Student: The target is a DUF3795 domain-containing protein from Bdellovibrionota: MSLQEIKSKLKELAFERTIPFCYGCYIKCPSGVCKSCGTDDLMRHLEGVGVEYGTDWVIESIVEEELEAVDLEEIFSQMIEELYGEEIQIGFISKSTSLAIKELDPIAWNIARGEYIDSLIEDESIMEVGCDYYWIHDLESL
The starting nanobody is: QVQLQESGGGLVQPGGSLRLSCAASGTSFRYSLLGWYRQAPGKERELVASILYSGRTKYAESVEGRFTISRDNVKNTLYLQMNSLKPEDTAMYYCRDFGFDSWGQGTQVTVSS

Predicted starting complex, target first:
């Protein structure tokens, strides 16, 4: 599913999970117009979360509640360990490969992590929702 | 669920001021439309003021210019500053979180000489 298709799906989900709400009359408007004042300029009511204009906050709330955010450091560490092995042996000392690389050159670590994350974004494997990233395949499951 | 607790009510002379507070626990106010209602004896509960997460406010005509609603989203607290109080402001005041259809227990405000 493309990024535009996912965004459209999430917006549709936001409408499905909410009830229109009239700010002027302070009532739910399931028909899509306020029966009291007639307005169709309505807020979204997400039960147990809030009442506000727009759908972005609904999407953020649903995704944050139902999915686990991607731990960017963890997935990069896992990719490094897939490439180079889980542990490195230096004499009699055994250490995590990813930790060893990070400790030896933290600047190179940060640059490489950023490049890896950018590649996942470019490949449409992850997408930002709110302040966090999520796997596209997880967003598709909503 | 959100739990709401009002405080700050009391007895005050006409022209006086009070500041009501409503503390939330259990969950955050973050996206909620919040409101203060009041109910005088023998009357229906009426909306006094409301505030969006964005900070946009609305007031009942009877209190506009005298009352100020505000919120602190970090402390999960809703406020109502009531100035130039009149005997007709005497009521039980209730906090409401529209996202949960939740009410507080109320705090009494009595304006009497």
């Amino acid at each position: 599913m493309s990024l535009q298709e996912i965004k459209s799906k999430l917006k549709e989900l936001a409408f499905e999970r909410t009830i229109p709400f009239c700010y002027g009359c302070y009532i739910k408007c399931p028909s899509g117009v306020c029966k009291s004042c007639g307005t169709d300029d309505l807020m979204r009511h997400l039960e147990g979360v809030g009442v506000e204009y727009g759908t972005d906050w609904v999407i953020e709330s649903i995704v944050e509640e139902e999915l686990e955010a991607v731990d960017l450091e963890e997935i990069f560490s896992q990719m490094i360990e897939e490439l180079y092995g889980e542990e490195i042996q230096i004499g009699f000392i055994s250490k995590s490969t990813s930790l060893a690389i990070k400790e030896l050159d933290p600047i190179a670590w940060n640059i490489a992590r950023g490049e890896y994350i950018d590649s996942l974004i470019e490949d449409e494997s992850i997408m930002e929702v709110g302040c966090d990233y999520y796997w596209i395949h997880d967003l598709e499951s909503l | 669920q959100v739990q709401l607790q009002e405080s700050g009510g009391g007895l005050v002379q006409p022209g006086g001021s009070l500041r009501l507070s409503c503390a939330a626990s259990g969950t955050s106010f973050r996206y909620s439309l919040l409101g203060w209602y009041r109910q005088a004896p023998g009357k229906e509960r009426e909306l006094v003021a409301s505030i969006l997460y964005s900070g946009r406010t609305k007031y009942a005509e009877s209190v506009e210019g005298r009352f100020t609603i505000s919120r602190d989203n970090v402390k999960n607290t809703l406020y109502l500053q009531m100035n130039s109080l009149k005997p007709e402001d005497t009521a039980m005041y209730y906090c409401r979180d529209f996202g949960f259809d939740s009410w507080g227990q109320g705090t009494q405000v009595t304006v009497s000489s």

Tutor: Every structure here, and every gain, loss or tie, is a computational estimate rather than a measurement.

Student: Numbering sequentially along each chain, what do the nanobody mutations Ser50→Gly and Phe100→Leu do?

Tutor: Predicted affinity falls sharply. In CDR2, Ser50 hydrogen-bonds to and packs against target Tyr26, which glycine hardly reaches. In CDR3, Leu100 rests on target Gly48 as phenylalanine does. The missing hydroxyl may be the cost, though neither mutation is tested alone.

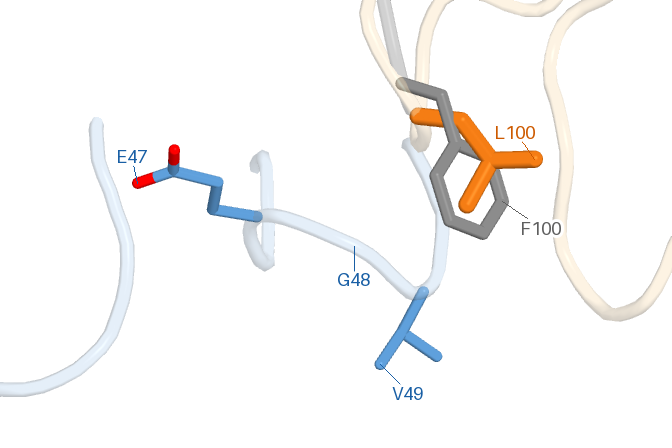
Phe100→Leu by target Glu47, Gly48 and Val49, with the old side chain gray, the new orange and the target blue. These views use one predicted model apiece and draw its polar contacts as dashes; the description keeps to bonds found in a majority of the models.

Student: What about Leu33→Lys with Tyr53→His?

Tutor: This variant is a far poorer predicted binder, with no reliable pose. Leu33, in CDR1, nestles among target Phe21, Tyr23, Tyr26 and Val51, while the binder's Tyr53, in CDR2, only grazes target Glu52. A charge in that hydrophobic cluster is plausibly the problem.

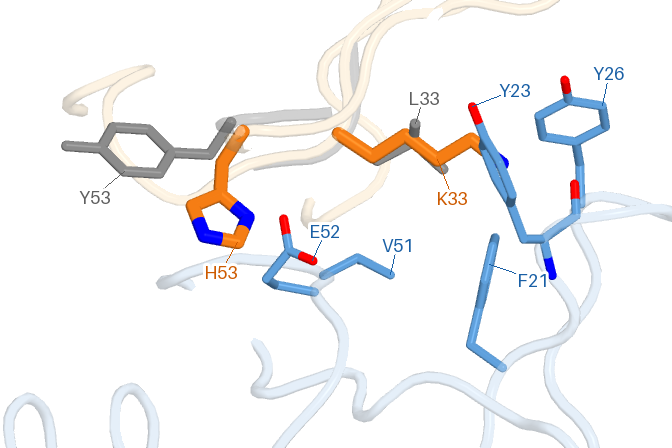
Leu33→Lys and Tyr53→His overlaid on the earlier pose, with target Phe21, Tyr23, Tyr26, Val51 and Glu52.

Student: And Leu33→Gln with Tyr53→Leu?

Tutor: The pair is predicted to destabilize the complex severely, again leaving its arrangement uncertain. Glutamine is neutral, so Leu33's greasy surroundings may disfavor polar groups generally.

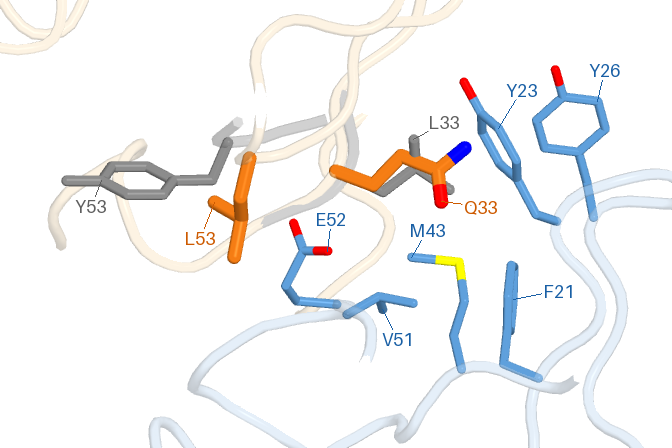
Leu33→Gln and Tyr53→Leu overlaid on the earlier pose, with target Phe21, Tyr23, Tyr26, Val51 and Glu52.

Student: How do Thr57→Trp and Phe98→Val fare?

Tutor: Predicted affinity falls. CDR2 position 57 only brushes target Tyr23 either way. In CDR3, Val98 keeps Phe98's packing on target Phe21 and Tyr26 and adds Val51, but the backbone hydrogen bond to target His45 goes, as does binder Ser50's bond to Tyr26. Those losses may outweigh gains elsewhere, including a salt bridge from binder Arg30 to target Glu64.

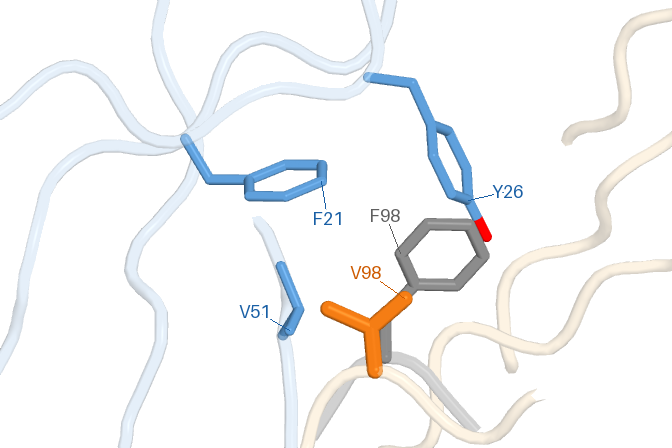
Phe98→Val with target Phe21, Tyr26 and Val51.

Student: Suppose we make Phe98→Thr and Asp101→Pro.

Tutor: That gives a much poorer predicted binder, whose placement is unclear. Asp101, in CDR3, has no steady target contact in the incumbent, our best design so far. Threonine may cover the target's aromatic rings poorly, or proline may distort the loop.

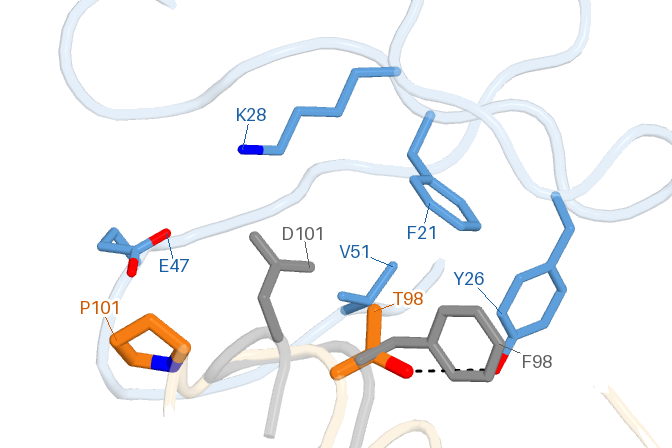
Phe98→Thr and Asp101→Pro with target Phe21, Tyr26, Lys28, Glu47 and Val51.

Student: What happens with Leu33→Val and Thr57→Phe?

Tutor: Predicted affinity drops steeply, and no dependable pose emerges. Thr57 is peripheral, so I suspect position 33: valine is hydrophobic, but perhaps too short to fill leucine's place.

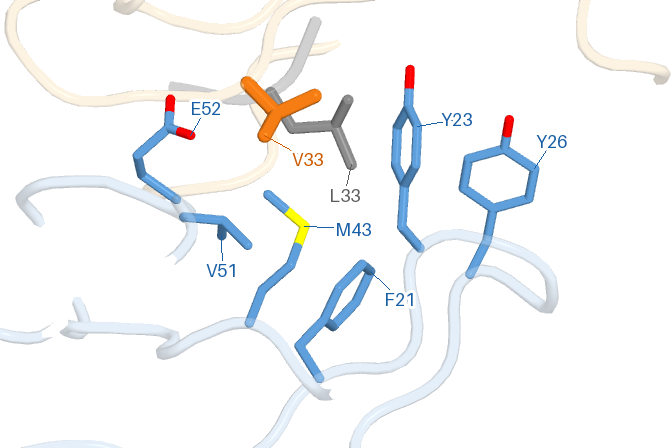
Leu33→Val with target Phe21, Tyr23, Tyr26, Met43, Val51 and Glu52.

Student: And Ser50→Trp with Phe100→Leu?

Tutor: They are predicted to destabilize the complex greatly, leaving no trustworthy pose. Tryptophan may not fit where the small serine meets target Tyr26. However, this variant shares Phe100→Leu with the glycine one, so that mutation could contribute to both losses.

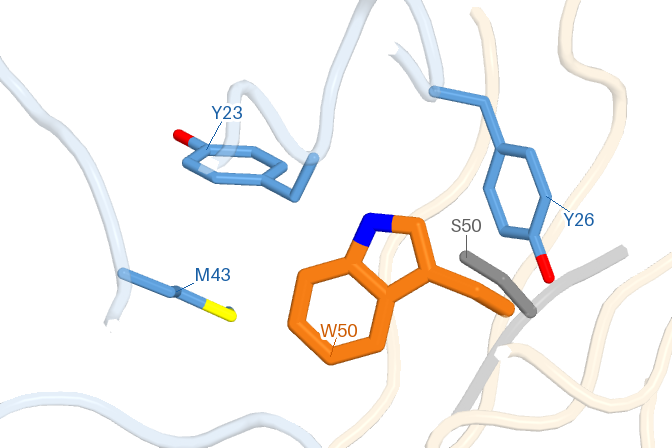
Ser50→Trp with target Tyr23, Tyr26 and Met43.

Student: What do Arg30→His and Ser32→Thr do in CDR1?

Tutor: Predicted affinity is essentially unchanged, so the incumbent stays. Arg30 skims target Glu60, whereas histidine packs on target Val49. Ser32 hydrogen-bonds to Val49's backbone; threonine bonds to target Val51's backbone instead and packs on Gly50. It looks like an even trade along one strand.

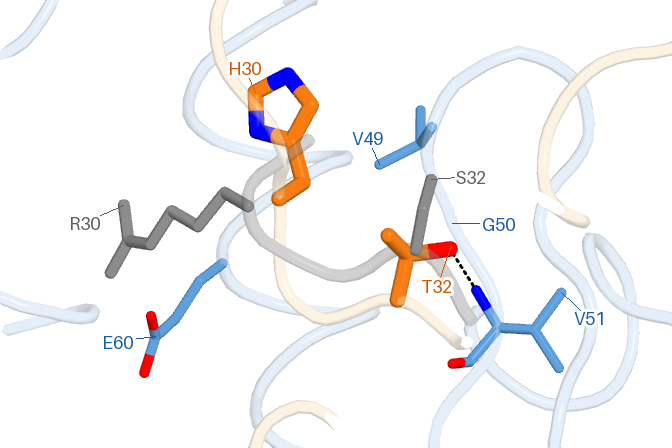
Arg30→His and Ser32→Thr with target Val49, Gly50, Val51 and Glu60.

Student: How about Thr57→Phe with Phe100→Thr?

Tutor: This is a better predicted binder and becomes the incumbent. Local contacts don't explain it: Phe57 still just brushes target Tyr23, and Thr100 still packs on target Gly48. Elsewhere, binder Arg30 gains a salt bridge to target Glu64, Ser50 a hydrogen bond to Tyr23, and Gly99 a backbone bond to target His45. The nanobody may sit more snugly, though neither mutation can be credited alone.

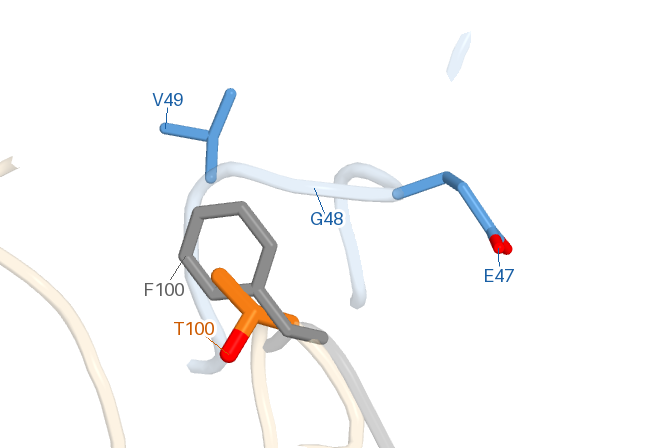
Phe100→Thr with target Glu47, Gly48 and Val49.

Student: On that background, what about Tyr31→Leu and Tyr53→Asp?

Tutor: Predicted affinity falls a long way. Tyr31, in CDR1, pairs backbones with target Val51, packs on Trp57 and hydrogen-bonds to Glu60. Leucine holds no steady contact, and binder Arg30 loses its bridges to target Glu60 and Glu64. Asp53 barely meets target Glu52, though it brings a like charge nearby. Losing the tyrosine anchor seems the likelier cause.

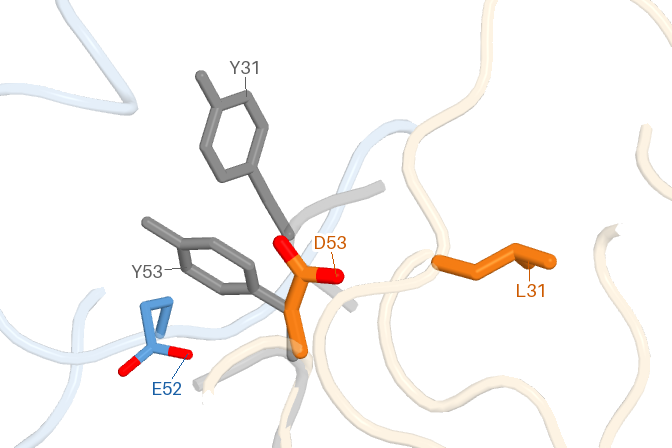
Tyr31→Leu and Tyr53→Asp with target Glu52, the old binder overlaid on the new pose.

Student: And Arg30→His with Phe98→Asn?

Tutor: These are predicted to destabilize the complex badly, and the pose is uncertain. Histidine gives up the charge behind Arg30's salt bridges, while asparagine offers target Phe21 and Tyr26 little hydrophobic surface. Arg30→His was tolerated earlier, but before those bridges formed, so both could matter.

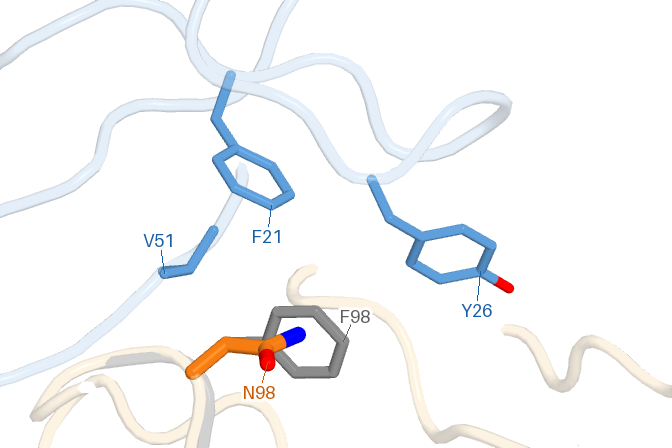
Phe98→Asn overlaid on the earlier pose, with target Phe21, Tyr26 and Val51.

Student: What comes of Ser50→Ile and Gly99→Tyr?

Tutor: A far poorer predicted binder, without a credible pose. Isoleucine lacks a hydroxyl for Ser50's bonds to target Tyr23 and Tyr26. Gly99 lies close enough to bond through its backbone to target His45 and Gly48, probably leaving little room for a ring.

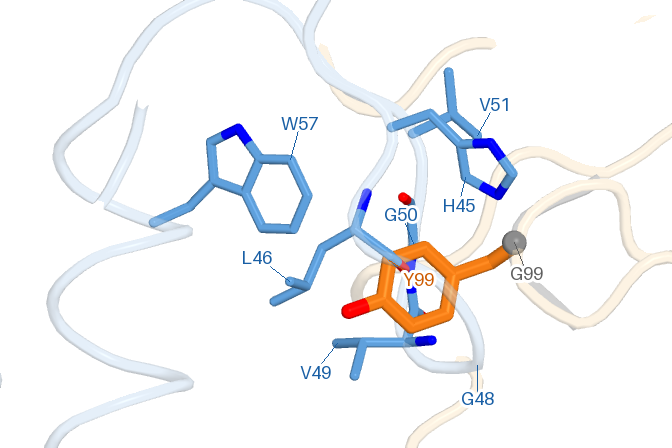
Gly99→Tyr overlaid on the earlier pose, with target His45, Gly48, Val49, Val51 and Trp57.

Student: And Ser32→Tyr with Gly99→His?

Tutor: Predicted affinity plunges, with no settled placement. Ser32 now only skirts target Val49, Gly50 and Val51, and Gly99 hugs the loop at target Gly48. Bulk at either position could obstruct that close approach.

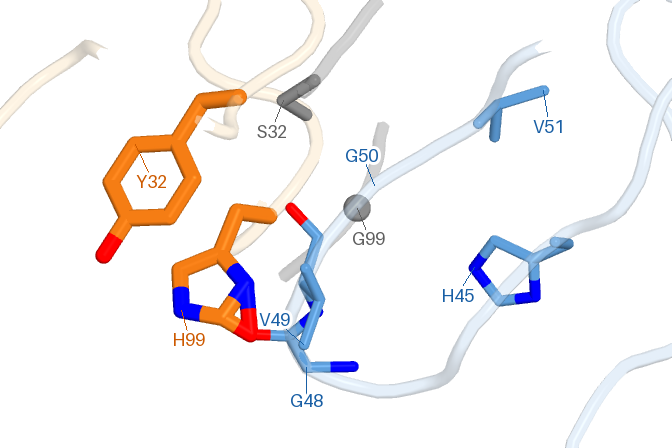
Ser32→Tyr and Gly99→His with target His45, Gly48, Val49, Gly50 and Val51.

Student: What about Leu52→Gly and Lys58→Arg in CDR2?

Tutor: Predicted affinity holds about level, and the incumbent remains. Glycine gives up Leu52's packing on target Tyr23, Met43, Glu52 and Tyr53. Arg58 keeps lysine's contact with Tyr23 and adds target Gly24, while binder Arg56 settles against the target's Tyr53, perhaps compensating.

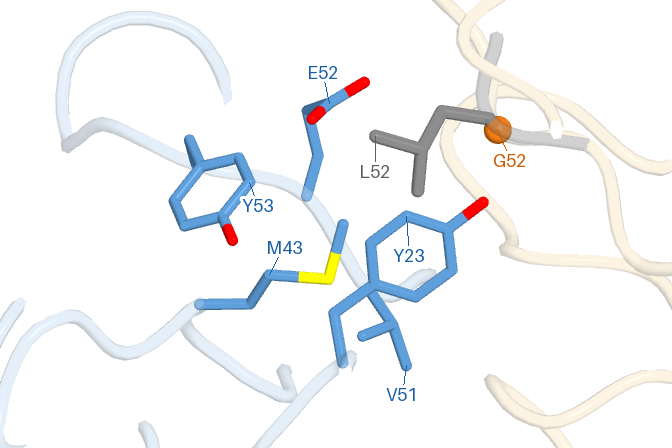
Leu52→Gly with target Tyr23, Met43, Glu52 and Tyr53.

Student: How do Leu52→Pro and Tyr53→Ser fare?

Tutor: They are predicted to stabilize the complex, making this the incumbent. Pro52 retains the packing on target Tyr23 and Met43. Where tyrosine only grazed target Glu52, Ser53 hydrogen-bonds to it through backbone and side chain, and binder Ser54 joins in. Proline may shape the loop to cradle that carboxylate, though its part isn't isolated. Binder Asp101 also gains a salt bridge to target Lys28, albeit near the like-charged Glu47, while Arg30 loses its bridge to Glu60.

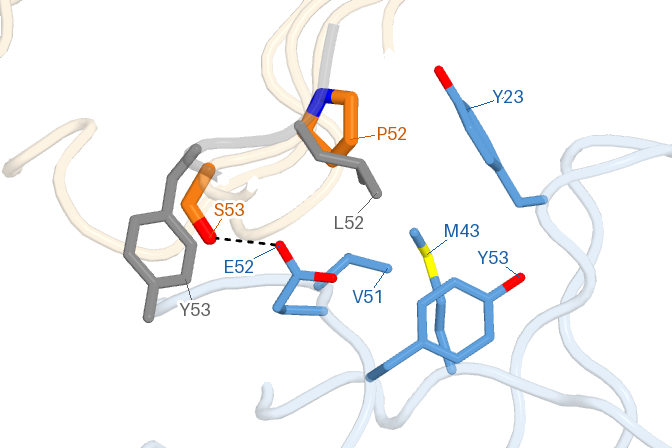
Leu52→Pro and Tyr53→Ser with target Tyr23, Met43, Val51, Glu52 and Tyr53.

Student: What about Ser54→Ala with Asp101→Phe?

Tutor: The result is a poorer predicted binder. Ala54 keeps the backbone bond to target Glu52 but loses the hydroxyl's. Phe101 packs on target Phe21, Lys28 and His45 and removes the repulsion with Glu47, but forfeits the salt bridge. The added packing apparently cannot repay the polar losses.

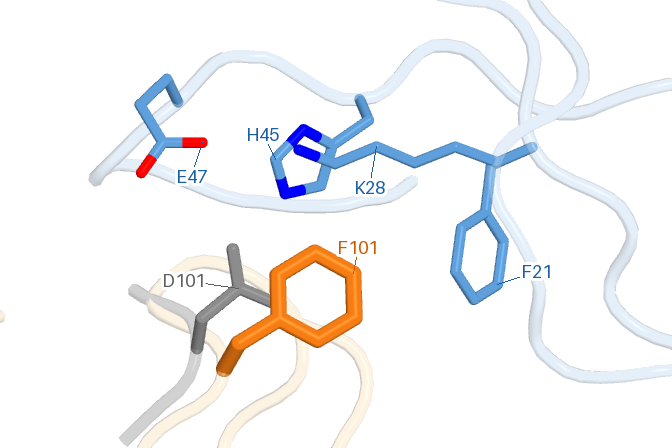
Asp101→Phe with target Phe21, Lys28, His45 and Glu47.

Student: Which design is best overall?

Tutor: The one carrying Leu52→Pro, Tyr53→Ser, Thr57→Phe and Phe100→Thr, a far better predicted binder than the start, with a confidently modelled interface: QVQLQESGGGLVQPGGSLRLSCAASGTSFRYSLLGWYRQAPGKERELVASIPSSGRFKYAESVEGRFTISRDNVKNTLYLQMNSLKPEDTAMYYCRDFGTDSWGQGTQVTVSS

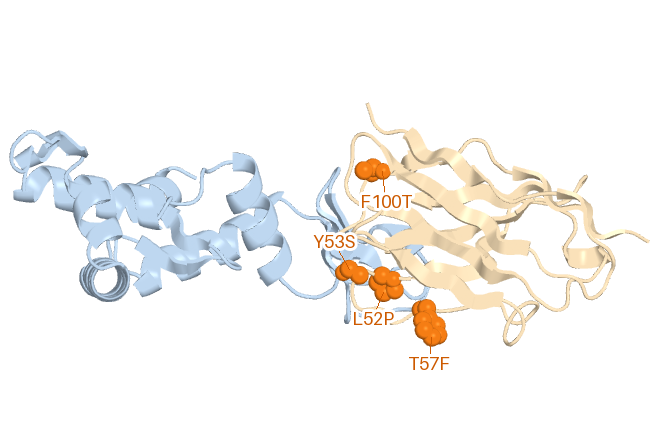
The final complex, target pale blue and binder pale orange, with side chains differing from the start as orange spheres.

Student: So what does this target want from a binder?

Tutor: The predictions favor hydrophobic cover for its aromatic patch of Phe21, Tyr23 and Tyr26, supplied by binder Leu33 and Phe98, with the small Ser50 hydrogen-bonding to both tyrosines. They favor close backbone contact, from Tyr31 to target Val51 and from Gly99 to target His45 and Gly48, with Tyr31's ring on target Trp57.

Around this core, they favor polar partners for the target's charges: Ser53 and Ser54, following Pro52, for Glu52; Arg30 for Glu64; and Asp101 for Lys28. The mutations all come in pairs, so individual effects are inferred. Still, the predictions argue against polar or shorter side chains at binder positions 33 and 98, bulk at 50 and 99, and giving up Tyr31 or the polar contacts of Ser54 and Asp101.